User: Here is the target, an L,D-TPase catalytic domain-containing protein from bacteria: MPDFLAEQRAYFYKGHKLIGESTVSTGKRGFDTPPGRYHVIEKDKYHVSSEFGDYVNGRGEVMKSNIDVRKDAQPAGTHFDGAHMPYFMRFNGGYGMHAGYVPRFRASHGCIRLPARMARHFFENATDNTSVIVKED

The starting design is a 69-residue minibinder: GERFEAEDADGNPESPPEVVVPPGPPPDESLADDPASVARFEALSRLRNRLIRAGSHDFERVEAIVRAL

Where does it sit?

Expert: Binder residues 17–22 form a strand that pairs with target Y11–Y13 and S131–K135. The following loop covers target F105, and two helices reach target Y101, H84, P86 and A116. All structures and binding effects here are computed predictions, with no laboratory measurement behind them. Each variant is compared with the parent, the best design so far.

User: Binder E18 touches target Y13, S131 and I133, S37 grazes target F105, and R48 hydrogen-bonds to the target H84 backbone. Which binds more tightly, E18I/S37M/R48Y or the parent?

Expert: The parent, by prediction. I18 takes over binder V19's contacts with target F12 and M97, suggesting that a hydrophobic residue here pulls the strand out of register. M37 still only grazes the target, and Y48 rests on target P86 and G100.

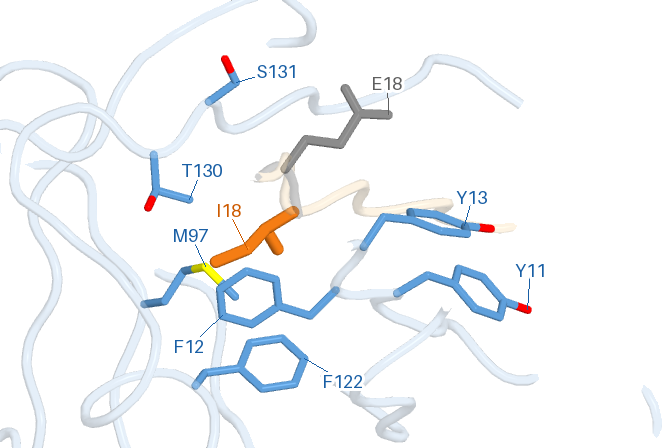
E18I, with the old side chain gray, the new one orange, and target residues including F12, M97 and F122 blue. These views use one predicted model apiece and draw its polar contacts as dashes; only those that persist from model to model count as bonds in the text.

User: Binder I52 lies against target H84, while R53 forms a salt bridge with target D81, and E60 with target R117 and R120. Does I52D/R53F/E60M make the binder stick better?

Expert: No, predicted binding is far worse. None of the new residues can be placed reliably. Removing salt bridges while putting a charge at a packing position is a plausible cause.

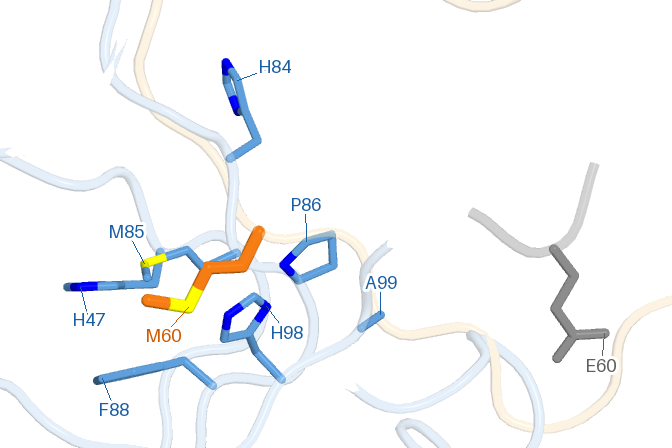
E60M, with the variant overlaid on the parent's pose, near target H84, P86 and H98.

User: Binder P22 touches target Y11, R53 pairs with target D81, and F59 nestles among target Y46, P86 and Y87. Does P22K/R53H/F59L reduce affinity?

Expert: Yes, predicted affinity drops sharply. K22 adds backbone hydrogen bonds to target Q8 and R9, but H53 holds target D81 by only a hydrogen bond, and L59 reaches only target P86. The lost charge pair and aromatic packing probably outweigh the longer strand pairing.

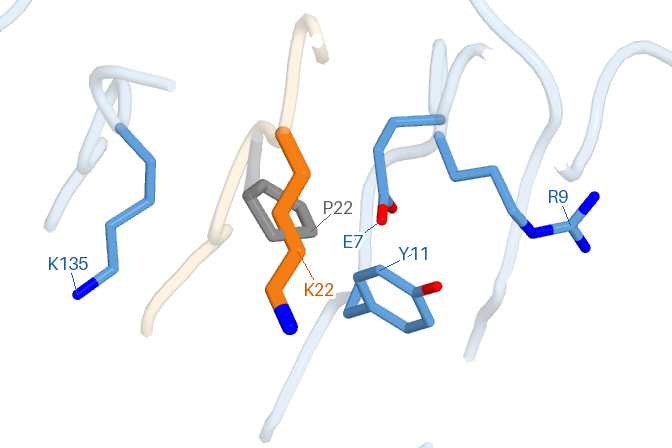
P22K beside target E7, R9, Y11 and K135.

User: Binder P17 rests on target T130, V19 on target F12, M97 and F122, and P22 on target Y11. Does P17V/V19I/P22E retain, exceed or fall short of the parent's binding?

Expert: It exceeds it in the prediction and becomes the parent. V17 adds target F12 and K14, and I19 adds target T130. E22 bonds to the target R9 backbone and forms a salt bridge with target K135. Proline has no backbone NH to donate, so removing it may improve strand pairing, though no replacement is tested alone.

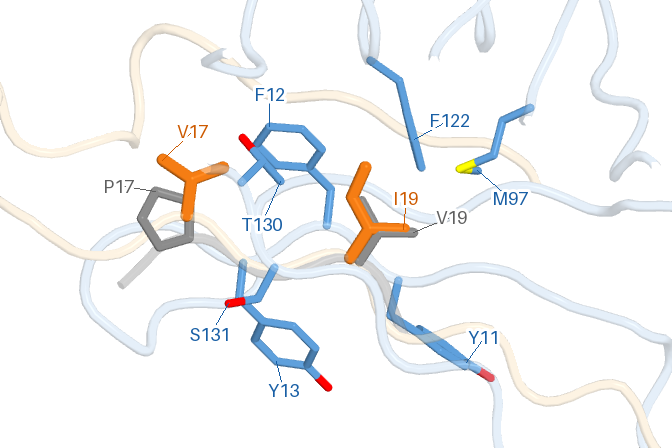
V19I and P17V among target F12, M97, F122 and T130.

User: Binder V17 now touches target F12, K14 and T130, P27 meets target E7 and R104, and E29 pairs with target R106. Would V17S/P27V/E29R tighten or loosen the grip?

Expert: Loosen it greatly, as modelled. S17 hydrogen-bonds to target T130 but leaves target F12, V27 touches target A6 and E7, and binder R29 finds no stable partner. Lost hydrophobic packing and a reversed charge near target R106 may both contribute.

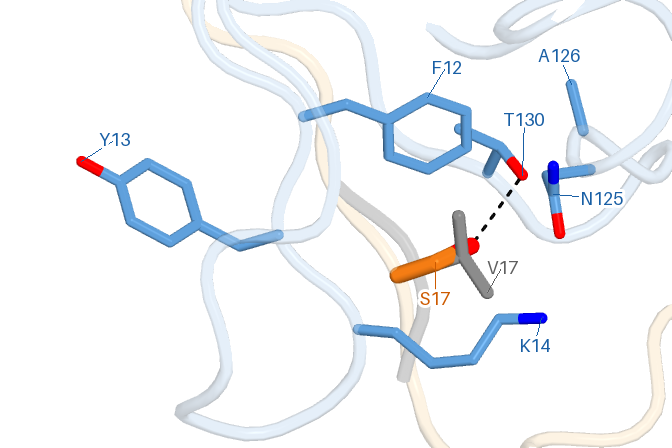
V17S beside target F12, K14 and T130.

User: Binder V21 touches target I112 and V134, and P23 target K135 and D137. R48 bonds to target H84 but lies near the positive target R113. Is V21I/P23A/R48F a gain, a loss or neutral?

Expert: A predicted gain, and all three carry forward. I21 also reaches target A10, A23 adds a backbone bond to target K135, and F48 covers target P86, A99 and G100. Fuller packing, better pairing and less repulsion could each help.

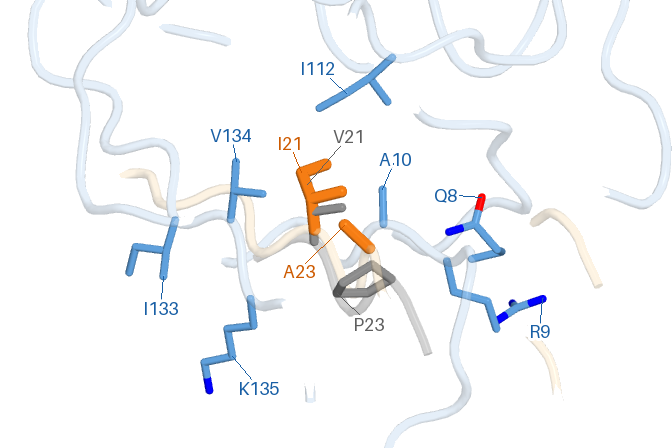
V21I and P23A among target A10, I112, V134 and K135.

User: Binder G1 bonds to target R9, F4 sits among target F12, M118, H121 and F122, and N49 touches target A83 and H84. Which binds more tightly, G1K/F4I/N49E or the parent?

Expert: The parent, by a wide predicted margin. K1 and I4 make no lasting contact, and E49 keeps target H84 but loses target A83. Vacating the aromatic pocket is a likely cost, although its share is unknown.

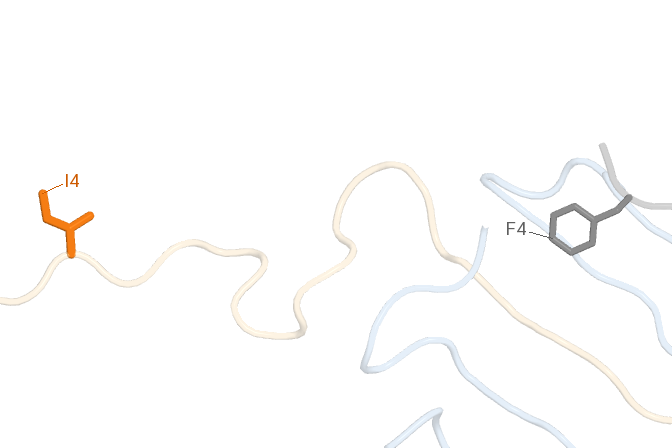
F4I, with the parent overlaid on the new pose and no target residue near enough to draw.

User: Binder E2 lies on target P115 and M118, P13 brushes target K14, and E63 touches target P115 and bonds to the target A116 backbone. Does E2M/P13I/E63R improve binding?

Expert: No, it is predicted to weaken it. M2 and I13 hold nothing steadily, and R63 keeps the packing without the hydrogen bond. Binder G1, R3 and F4 also lose contacts, suggesting a loosened N-terminal segment.

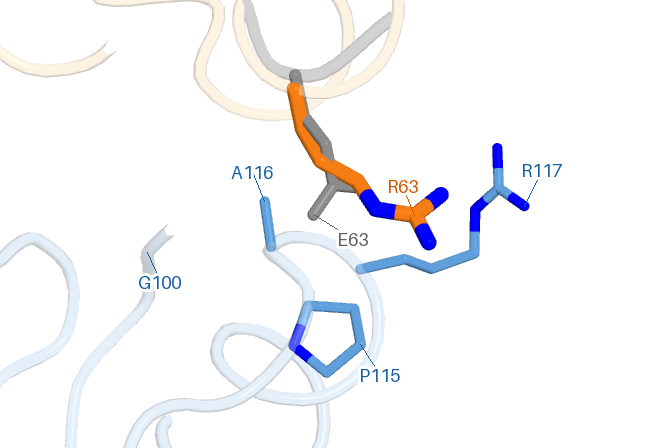
E63R beside target P115, A116 and R117.

User: Binder E22 touches target Y11 and K135 and pairs with the target Q8 and R9 backbone. With E2 and P13 placed as before, does E2Y/P13W/E22R reduce affinity?

Expert: Yes, computed affinity falls. Neither new aromatic residue settles on the target. R22 keeps the backbone pairing but brings positive charge near target K135, which may add to the cost of losing binder E2's contacts.

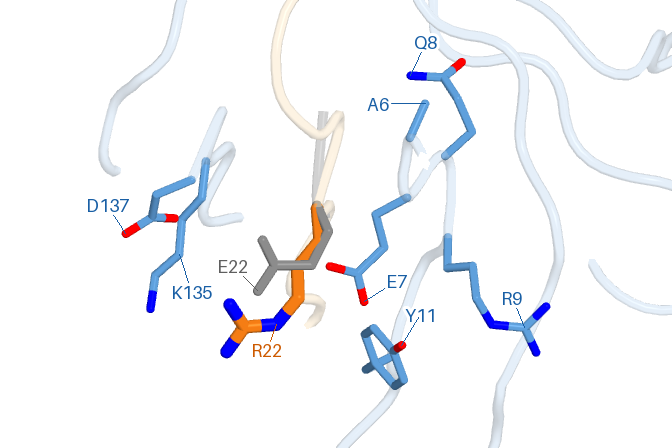
E22R near target Q8, R9, Y11 and K135.

User: Binder I21 contacts target A10, I112 and V134, E29 holds target F105 and R106, and L44 touches target Y101. Does I21V/E29I/L44F match, exceed or fall short of the parent?

Expert: Its predicted binding falls short. V21 no longer reaches target A10, I29 shifts to target P2 and D3, and F44 stays on target Y101. A less filled pocket and the missing salt bridge to target R106 are likely reasons.

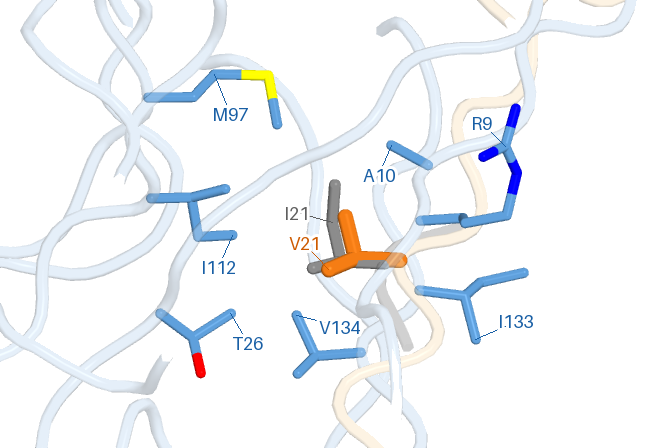
I21V among target A10, I112 and V134.

User: Binder E29 pairs with target R106, while N49 and E63 bond to the backbone of target H84 and A116, respectively. Would E29L/N49D/E63L tighten or loosen the grip?

Expert: It is expected to loosen it severely. L29 lies against target R29 with no charge to pair, D49 keeps its hydrogen bond but loses its packing, and L63 touches target A116 without bonding. These losses probably add up.

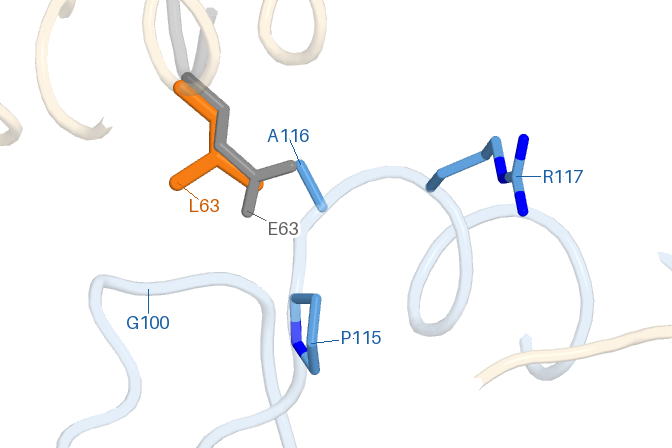
E63L near target G100, P115 and A116.

User: Binder E2 touches target P115 and M118, L31 covers target F105, and E63 bonds to target A116. How would you label E2I/L31M/E63L: gain, loss or neutral?

Expert: A large predicted loss. I2 and M31 disengage, and neighbouring N-terminal contacts go too. L63 spreads over target A99, G100, Y101 and A116, but that extra packing apparently cannot compensate.

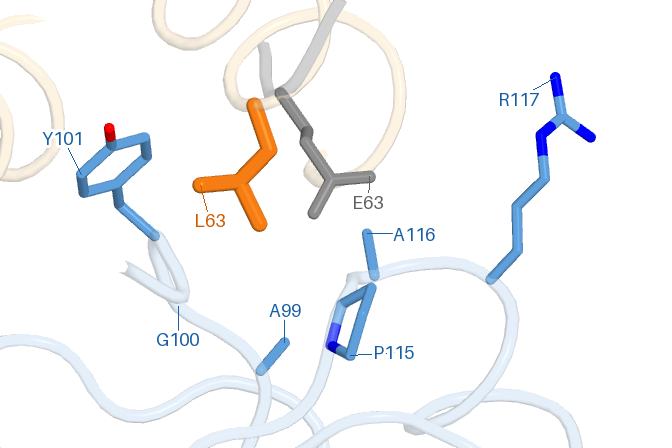
E63L with target A99, G100, Y101 and A116.

User: Binder N12 grazes target K14, S15 rests against it, and E22 pairs with target Q8 and R9. Which binds more tightly, N12Y/S15G/E22M or the parent?

Expert: Neither; their predicted binding is similar, so the parent stays. Y12 gains packing against target K14 and I19, while G15 makes only glancing contact. M22 preserves the backbone bonds, suggesting that this position does not need a negative charge.

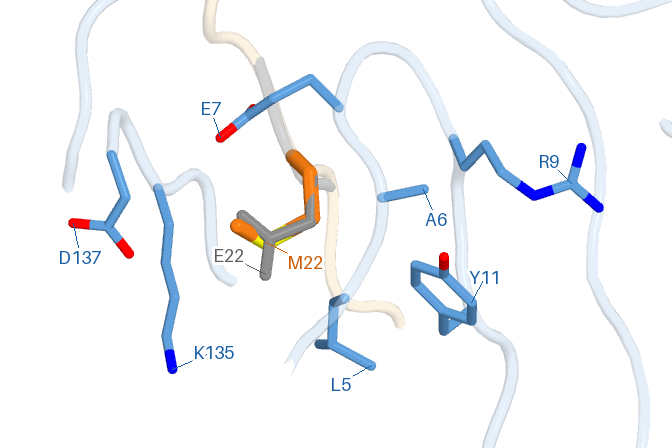
E22M among target L5, A6, Y11 and K135.

User: Binder S15 touches target K14, the G24 backbone bonds to target E7 and Q8, and E63 meets target P115 and A116. Does S15A/G24S/E63D make the binder stick better?

Expert: Yes, predicted binding improves, making this the parent. A15 keeps target K14, S24 adds a hydrogen bond to the target D137 backbone, and D63 retains the bond to target A116. Binder R3 and D8 gain salt bridges with target E21 and K17. The added polar contacts may explain the gain, but no single replacement can be credited.

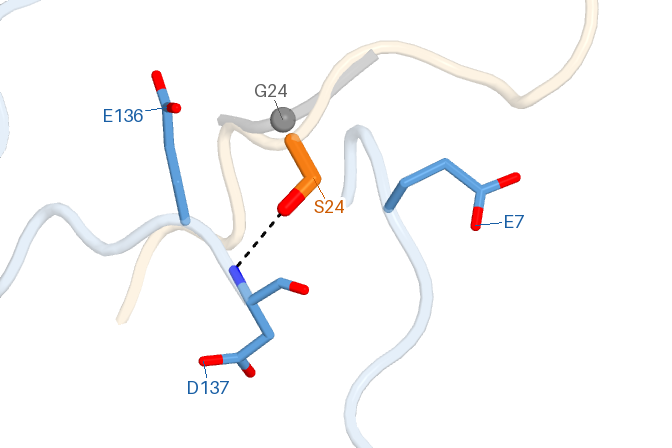
G24S beside target E7, E136 and D137.

User: Binder G1 bonds to target R9, G11 skims target K14, and E18 pairs with target Y13 while touching target S131 and I133. Does G1Y/G11Q/E18Q reduce affinity?

Expert: No, modelled affinity stays about level, and the parent is kept. Y1 meets target R9, E21 and T23, while Q11 has no steady partner. Q18 keeps the old contacts and hydrogen-bonds to target S131, so a neutral polar residue seems adequate here.

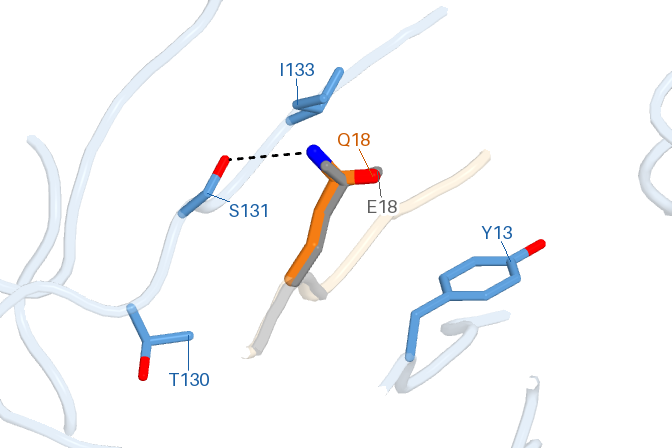
E18Q beside target Y13, S131 and I133.

User: Binder E29 forms salt bridges with target R29 and R106, E42 bonds to target N66, and N49 holds target A83 and H84. Does E29R/E42L/N49V retain, exceed or fall short of the parent's binding?

Expert: It falls far short in the prediction. Binder R29 loses hold, plausibly repelled by the target arginines. L42 only brushes target N66, and V49 keeps just target A83; neither side chain can hydrogen-bond.

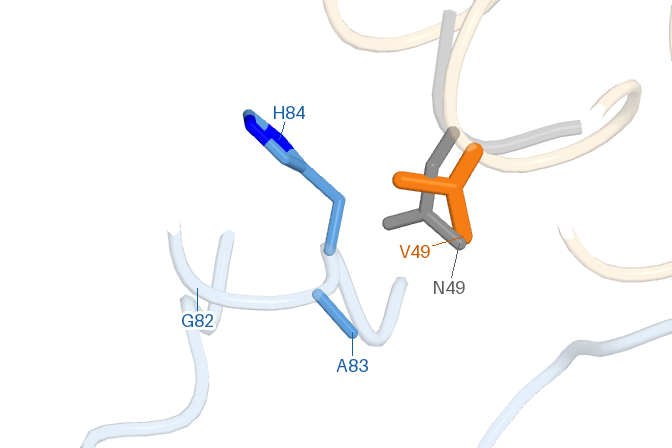
N49V beside target G82, A83 and H84.

User: Binder V20 lies across target Y13, I133 and K135, S37 touches target F105, and E60 pairs with target R120. Would V20R/S37N/E60D tighten or loosen the grip?

Expert: Probably neither, by prediction, so the parent stays. R20 keeps its backbone bond to target Y11 and its packing against target Y13 and I133. N37 still touches target F105, and D60 keeps the salt bridge. Preserving these contacts likely explains the tolerance.

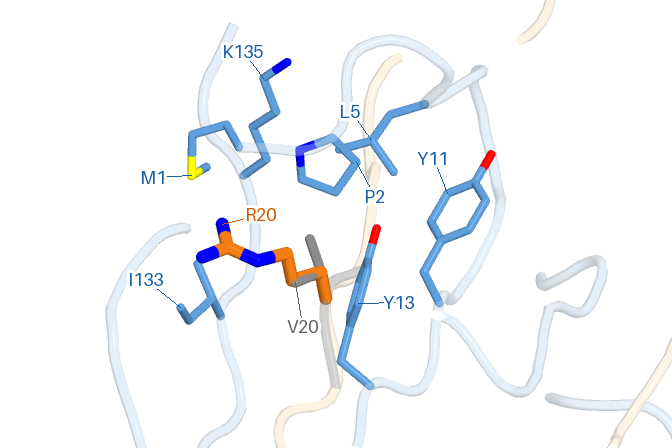
V20R among target M1, Y11, Y13 and I133.

User: Which design is best overall?

Expert: The one combining P17V/V19I/P22E, V21I/P23A/R48F and S15A/G24S/E63D. It is predicted to bind far better than the start, with a confidently modelled interface.

Its sequence is: GERFEAEDADGNPEAPVEIVIEASPPPDESLADDPASVARFEALSRLFNRLIRAGSHDFERVDAIVRAL

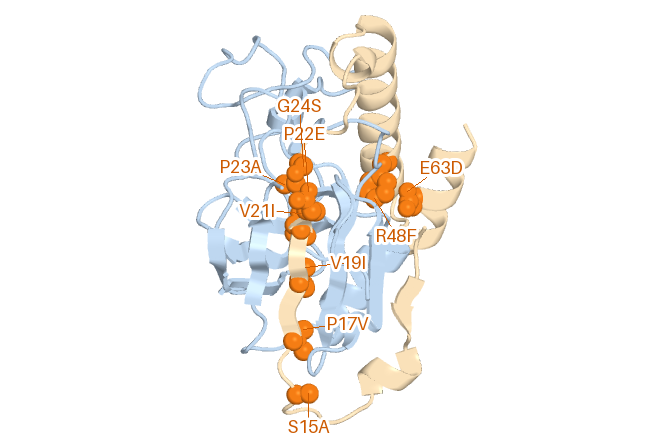
The final complex, with the target pale blue, the binder pale orange, and side chains that differ from the start as orange spheres.

User: What does this target want from a binder?

Expert: The predictions favor a well-paired strand at binder positions 17–22, with hydrophobic V17, I19 and I21 facing target F12, M97, F122 and I112. Position 18 seems best kept polar, while position 20 tolerates arginine and position 22 methionine. Small A23 and S24 extend the hydrogen bonding.

They also favor aromatic rings at binder F4, in the pocket around target M118 and F122, and at F48 and F59, around target P86. Binder E29 and an acid at position 60 complement target arginines, R53 pairs with target D81, and N49 and D63 hydrogen-bond to the target backbone.

Avoid prolines in the strand, a hydrophobic residue at 18, positive charge at 22 or 29, smaller side chains at 4 or 59, and hydrophobic replacements for binder E2, E29 or D63. Because the replacements come in groups, each of these preferences remains an inference.